# Shaping a minibinder against elongation factor 1-beta

The target was elongation factor 1-beta from Sulfurisphaera tokodaii: MTDVLVVVKVFPESDEVNLDNLYEEIGKKLPAGYKLVRKETEPIAYGLKALIAYVQMPENVEGGTDTLEEIINSIQGVSHAEVVGITRLGF

The starting design was an 89-residue minibinder: GLTREERRERLLQKIERSQEMLALYRANVPRMARFAKELARRHGPDYSEAEQREHGRKLQEIVGLKEANVRKYERRIARLKRELAEVEQ

Backbone model:
């Protein structure tokens, strides 16, 4: 079945939020069939950094990536999360 | 397909979930606005005025994205409520 790689930009609530811990919390909250692949960080402003989470998920789920965004936005320490890229992982 | 009652129940569940998310997203707008002001106050003196304007612009773009997300969910709820009314007629 076809999976997609979804890139989620996650803005922390403060510069005191540990992005590695946040990444782990995302992994714990993902539904079956979703997988964290890797992470990166991106500077935003005044030394604050965003977490860039790469999530593999099935392409044909109802609601697309909305469920993923809602899950991540509901995690303590997250100010905002948004999908910034989607790439198919098949031919 | 779904019966009328099944469609009604699914719509009610979607509305409830969307209302929960809307409340969260609405709360996040002023939180981010306050956080942006705190960052500027705390760190601003370490940056030039030009840098402060650029950092402020980036933080305001994030606030704008949160505001857009609020509007997205407001429109979603309005649509779902119209669909529910149609099922009930």
């Amino acid at each position: 079945m076809t999976d997609v790689l979804v890139v989620v930009k996650v803005f922390p609530e403060s510069d005191e939020v540990n992005l590695d811990n946040l990444y782990e919390e995302i992994g714990k909250k993902l539904p079956a069939g979703y997988k964290l692949v890797r992470k990166e960080t991106e500077p935003i402003a005044y030394g604050l950094k965003a977490l860039i989470a790469y999530v593999q998920m099935p392409e044909n789920v109802e609601g697309g990536t909305d469920t993923l965004e809602e899950i991540i936005n509901s995690i303590q320490g997250v100010s905002h999360a948004e999908v910034v890229g989607i790439t198919r992982l098949g031919f | 397909g779904l019966t009328r009652e099944e469609r009604r129940e699914r719509l009610l569940q979607k509305i409830e979930r969307s209302q929960e998310m809307l409340a969260l997203y609405r709360a996040n707008v002023p939180r981010m606005a306050r956080f942006a002001k705190e960052l500027a106050r705390r760190h601003g003196p370490d940056y030039s005025e030009a840098e402060q304007r650029e950092h402020g612009r980036k933080l305001q773009e994030i606030v704008g994205l949160k505001e857009a997300n609020v509007r997205k969910y407001e429109r979603r709820i309005a649509r779902l409520k119209r669909e529910l009314a149609e099922v009930e007629q």

Nothing was measured in a laboratory; all structures and outcomes were computed.

The binder laid two helices across the target. At one end, its Leu39, His43, Tyr47, His55 and Leu59 surrounded target Tyr46. In the middle, binder Ile62 and Lys66 rested on the target's strands. At the other end, arginines and lysines paired with target Glu62, Asp66 and Glu70.

## 1. K72R

K72R left predicted binding about level. Binder Lys72, in helix 2, formed a salt bridge with target Asp66. Arginine also reached target Glu69, but packing shifted elsewhere with no net benefit, so lysine stayed.

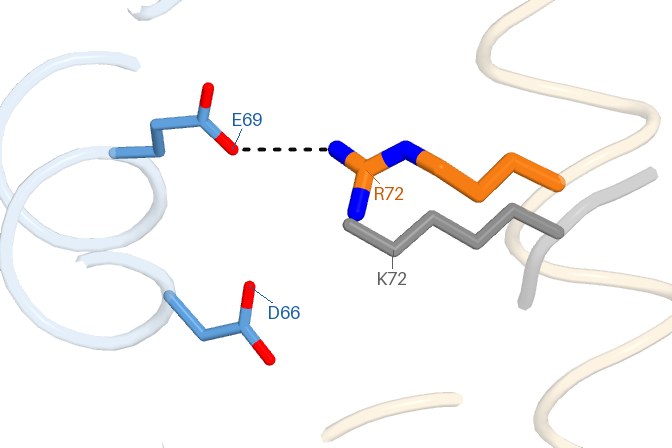
K72R near target Asp66 and Glu69, with the old side chain gray, the new one orange and target residues blue. In every panel, a dashed line is a polar contact in that particular model; a bond that most other predictions lack is treated as absent in the text.

## 2. K66Q

K66Q was expected to raise affinity, and this variant became the running best. In helix 2, glutamine kept lysine's hydrogen bond to the target Ser79 backbone but lost those contacts made with the Ser79 hydroxyl and His80. Elsewhere, binder Tyr25 gained a hydrogen bond to target Asn73. A neutral amide may have been cheaper to bury than a charge.

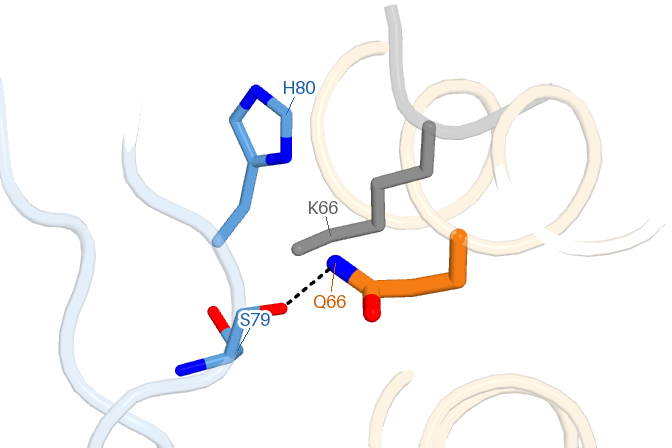
K66Q near target Ser79 and His80.

## 3. L39R, I62M and R76N

Against the running best, the predicted effect of L39R, I62M and R76N was a large reduction in binding, and all were dropped. Binder Leu39 had touched target Tyr46 and Leu48, binder Ile62 had met target Phe11 and Ile44, and binder Arg76 had grazed target Glu70. The variant could not be placed reliably. Charge in a hydrophobic patch was a plausible cause, but no substitution was isolated.

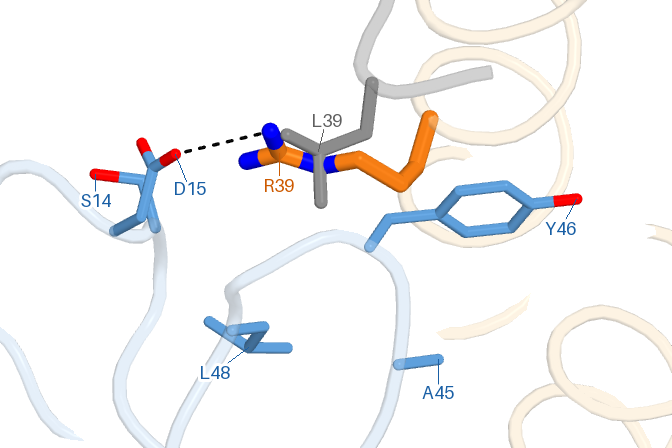
L39R near target Ser14, Asp15, Ala45, Tyr46 and Leu48.

## 4. H43N

For H43N, modelled binding moved neither up nor down. Late in helix 1, asparagine lay against target Tyr46 as histidine had, adding a hydrogen bond to its backbone. Either polar side chain seemed adequate, and histidine remained.

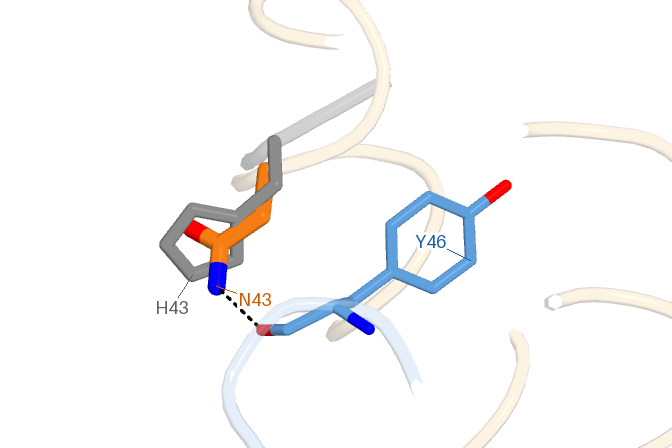
H43N beside target Tyr46.

## 5. Y25S

Y25S was expected to lower affinity and was discarded. Binder Tyr25, in helix 1, had both pressed against target Asn73 and hydrogen-bonded to it. Serine made no lasting contact, probably because it was too short to carry its hydroxyl across the gap.

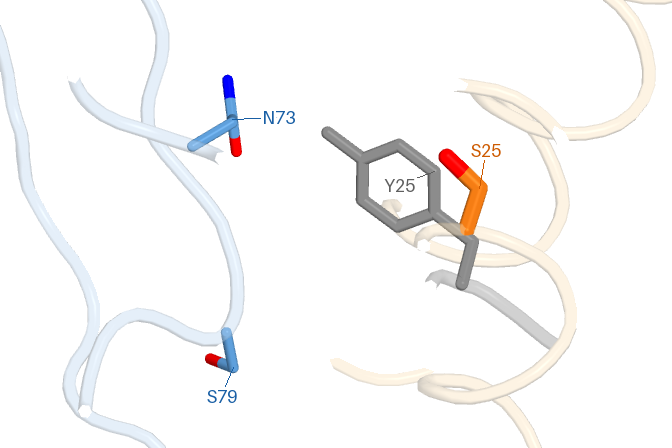
Y25S near target Asn73 and Ser79.

## 6. Y47M

The computed effect of Y47M was a large loss of binding, so tyrosine stayed. From the loop between the binder's helices, methionine still touched target Tyr46, and the contacts did not explain the loss.

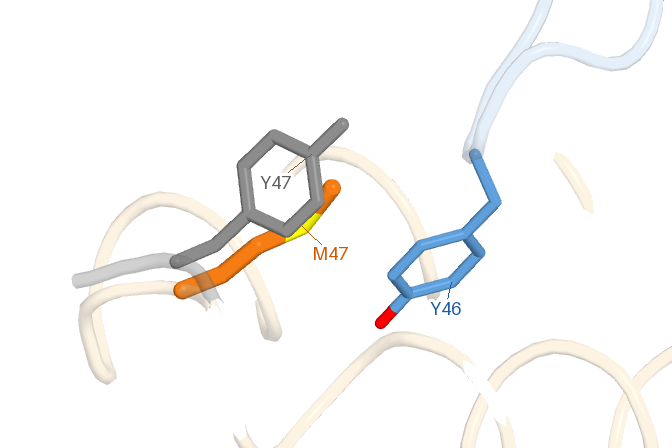
Y47M beside target Tyr46.

## 7. Y47W

Y47W sent predicted binding sharply downward and was rejected. Tyrosine had rested against target Tyr46, whereas the tryptophan variant had no dependable bound arrangement. With methionine also disfavored, the loop may have needed tyrosine's particular shape or hydroxyl.

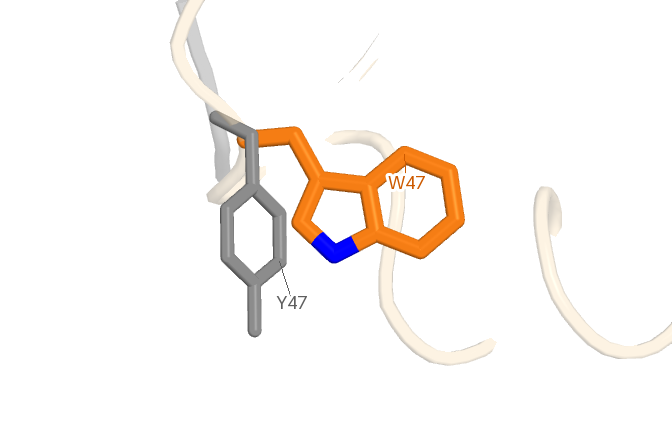
Y47W, with the old binder laid onto the new pose and no target residue close enough to draw.

## 8. N69R

N69R was expected to strengthen binding and joined the running best. Binder Asn69, in helix 2, had hydrogen-bonded to target His80. Arginine lay against that histidine, formed salt bridges with target Glu69 and Glu82, and hydrogen-bonded to the target Ala81 backbone. Its reach and positive charge likely suited this acidic patch.

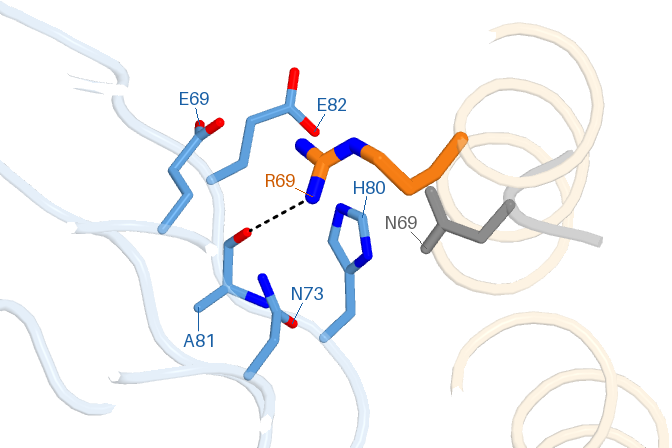
N69R among target Glu69, Asn73, His80, Ala81 and Glu82.

## 9. K58V

Judged against the running best, K58V was neutral for predicted binding and was not kept. In helix 2, valine touched target Ile44 as lysine had, suggesting that either hydrocarbon surface could serve.

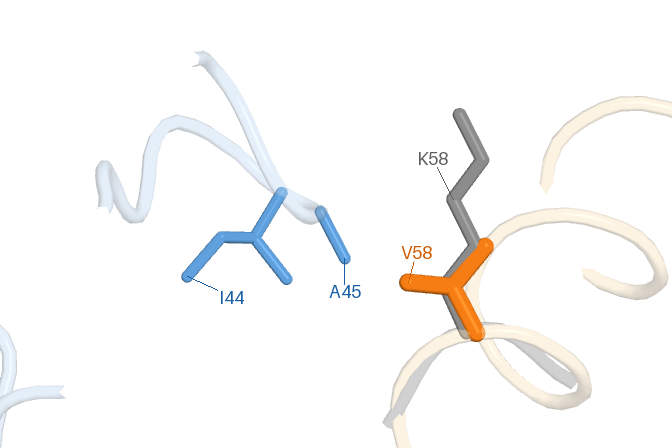
K58V near target Ile44 and Ala45.

## 10. L24I, M32F and I62V

Together, L24I, M32F and I62V moved predicted binding slightly upward and were carried forward. Binder position 24 still only brushed target Asn73 and Ser74. Binder Met32 had skimmed target Ser79, while phenylalanine settled against target Leu48. Binder Val62 kept target Phe11 but lost target Ile44. The new packing may have helped, though the gain could not be assigned to one substitution.

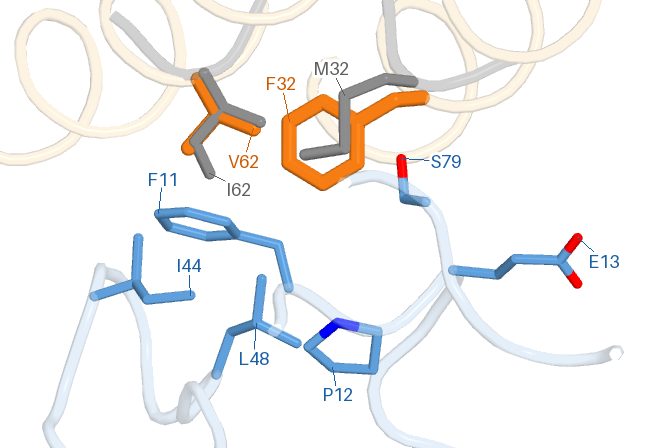
I62V and M32F near target Phe11, Ile44, Leu48 and Ser79.

## 11. R76Y

R76Y was expected to leave affinity intact and was not adopted. Binder Arg76, in helix 2, had paired with target Asp66 and Glu70, whereas tyrosine found no steady partner. Those salt bridges may have been dispensable because binder Lys72 and Arg17 engaged the same acids.

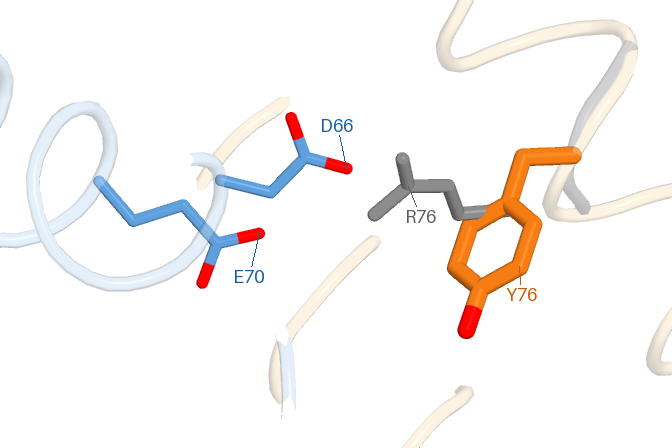
R76Y near target Asp66 and Glu70.

## 12. H55I

The modelled effect of H55I was a reduction in binding, so histidine remained in helix 2. Isoleucine preserved packing with target Ala45 and Tyr46 but could not hydrogen-bond to the Tyr46 backbone, and binder Ala40 also lost touch with that tyrosine. Leaving a backbone group without its partner probably carried a cost.

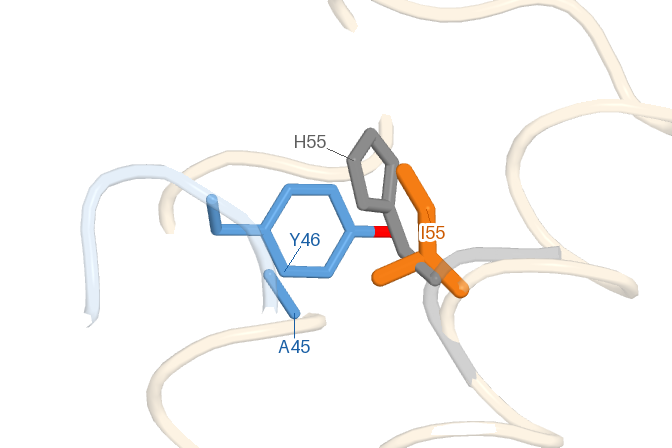
H55I beside target Ala45 and Tyr46.

## 13. F32I, G44E and H55I

With F32I, G44E and H55I, predicted binding fell steeply, and the running best stood. Binder Phe32 had contacted target Leu48, while binder Gly44 had grazed target Tyr46 and binder His55 had bonded to its backbone. No trustworthy complex emerged. H55I alone had cost less, suggesting that one or both accompanying substitutions added harm.

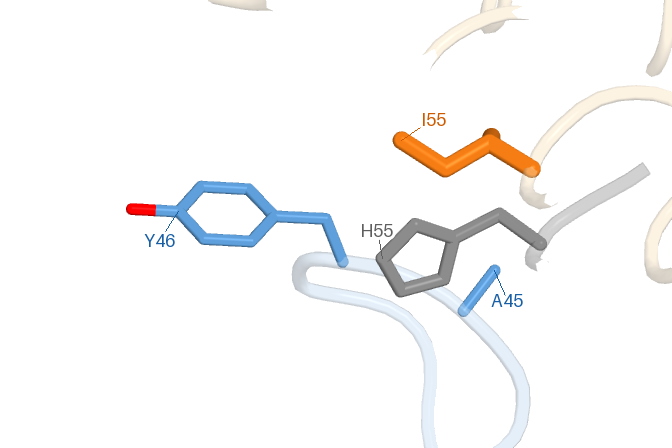
H55I in the combined variant, near target Ala45 and Tyr46.

## 14. N28K

N28K was expected to leave affinity about unchanged, and asparagine stayed in helix 1. Lysine traded a hydrogen bond to the target Ser79 backbone for bonds to the backbones of target Asn73 and Val78. Binder Gln66 also lost its bond to the target Ser79 side chain, so gains and losses may have cancelled.

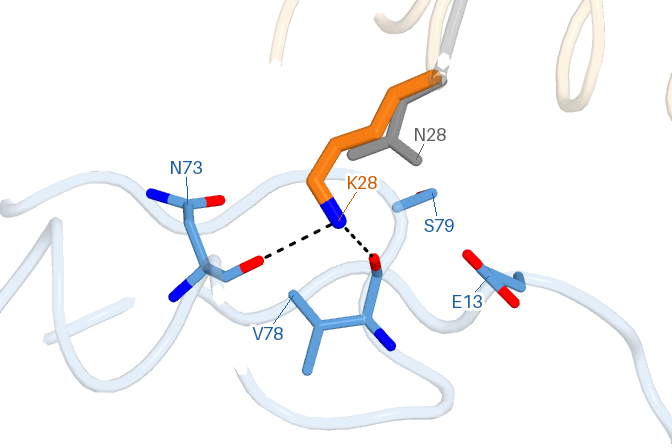
N28K near target Glu13, Asn73, Val78 and Ser79.

## 15. F32Q, E54R and K72R

The joint effect of F32Q, E54R and K72R on computed binding was neutral, and none was retained. Binder position 32 exchanged packing against target Leu48 for a hydrogen bond to target Ser79. Position 54 had no stable contact before or after, and binder Arg72 again paired with target Glu69 as well as Asp66. Opposing effects could have been hidden.

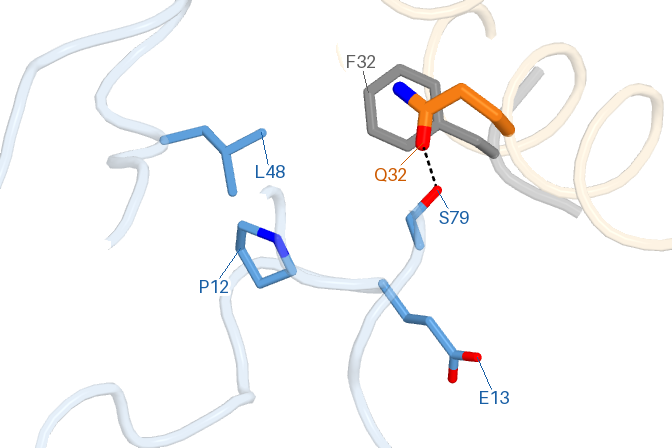
F32Q near target Pro12, Glu13, Leu48 and Ser79.

## 16. V62S

V62S drove predicted binding far downward and was dropped. Serine still touched target Phe11 and added a hydrogen bond to target His80, while binder Phe32 shifted off target Leu48. The new bond probably could not repay the cost of burying a hydroxyl where valine or isoleucine had supplied a hydrophobic surface.

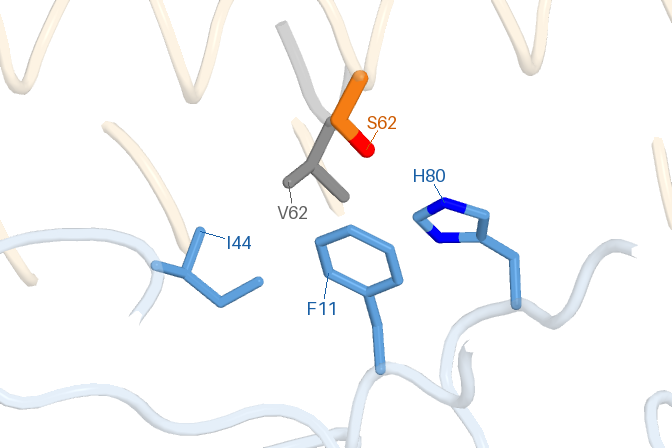
V62S near target Phe11, Ile44 and His80.

## 17. R42Y

R42Y was expected to lower affinity greatly, so arginine stayed. Binder Arg42, late in helix 1, had formed a salt bridge with target Asp15, which neutral tyrosine could not reproduce. That loss may have mattered, but the variant's placement was too uncertain to confirm it.

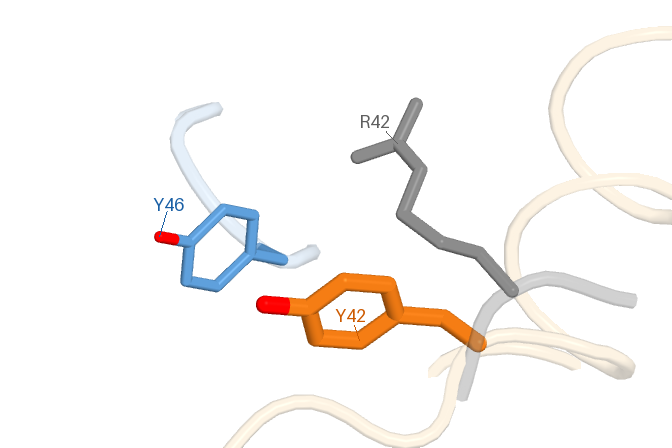
R42Y near target Tyr46, with the old binder laid onto the new pose.

## The final design and the target's preferences

The overall best design was variant 10, carrying L24I, M32F, I62V, K66Q and N69R: GLTREERRERLLQKIERSQEMLAIYRANVPRFARFAKELARRHGPDYSEAEQREHGRKLQEVVGLQEARVRKYERRIARLKRELAEVEQ

Its interface was confidently modelled, and its predicted binding was far better than the starting design's.

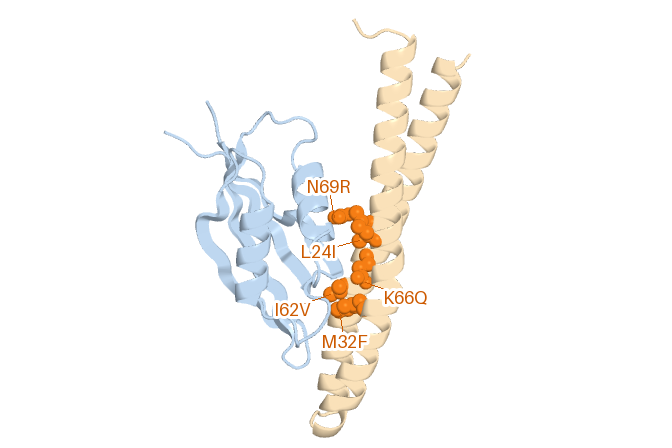
The final complex, with the target pale blue, the binder pale orange and side chains that differ from the start as orange spheres.

Around target Tyr46, the predictions favored tyrosine at binder position 47 and a hydrogen-bonding histidine at 55, with nearby Arg42 facing target Asp15. Over the target's strands, they favored hydrophobic valine or isoleucine at binder position 62, neutral glutamine at 66, and arginine at 69 to reach target Glu69 and Glu82. Binder Tyr25 supplied the length to meet target Asn73, while binder positions 28, 43, 58, 72 and 76 tolerated the single substitutions tried.

The predictions argued against serine at binder position 25 or 62, and against replacing binder Arg42, Tyr47 or His55 with the hydrophobic or aromatic alternatives tested. Overall, they favored side chains matched to the local shape and chemistry over simply adding contacts.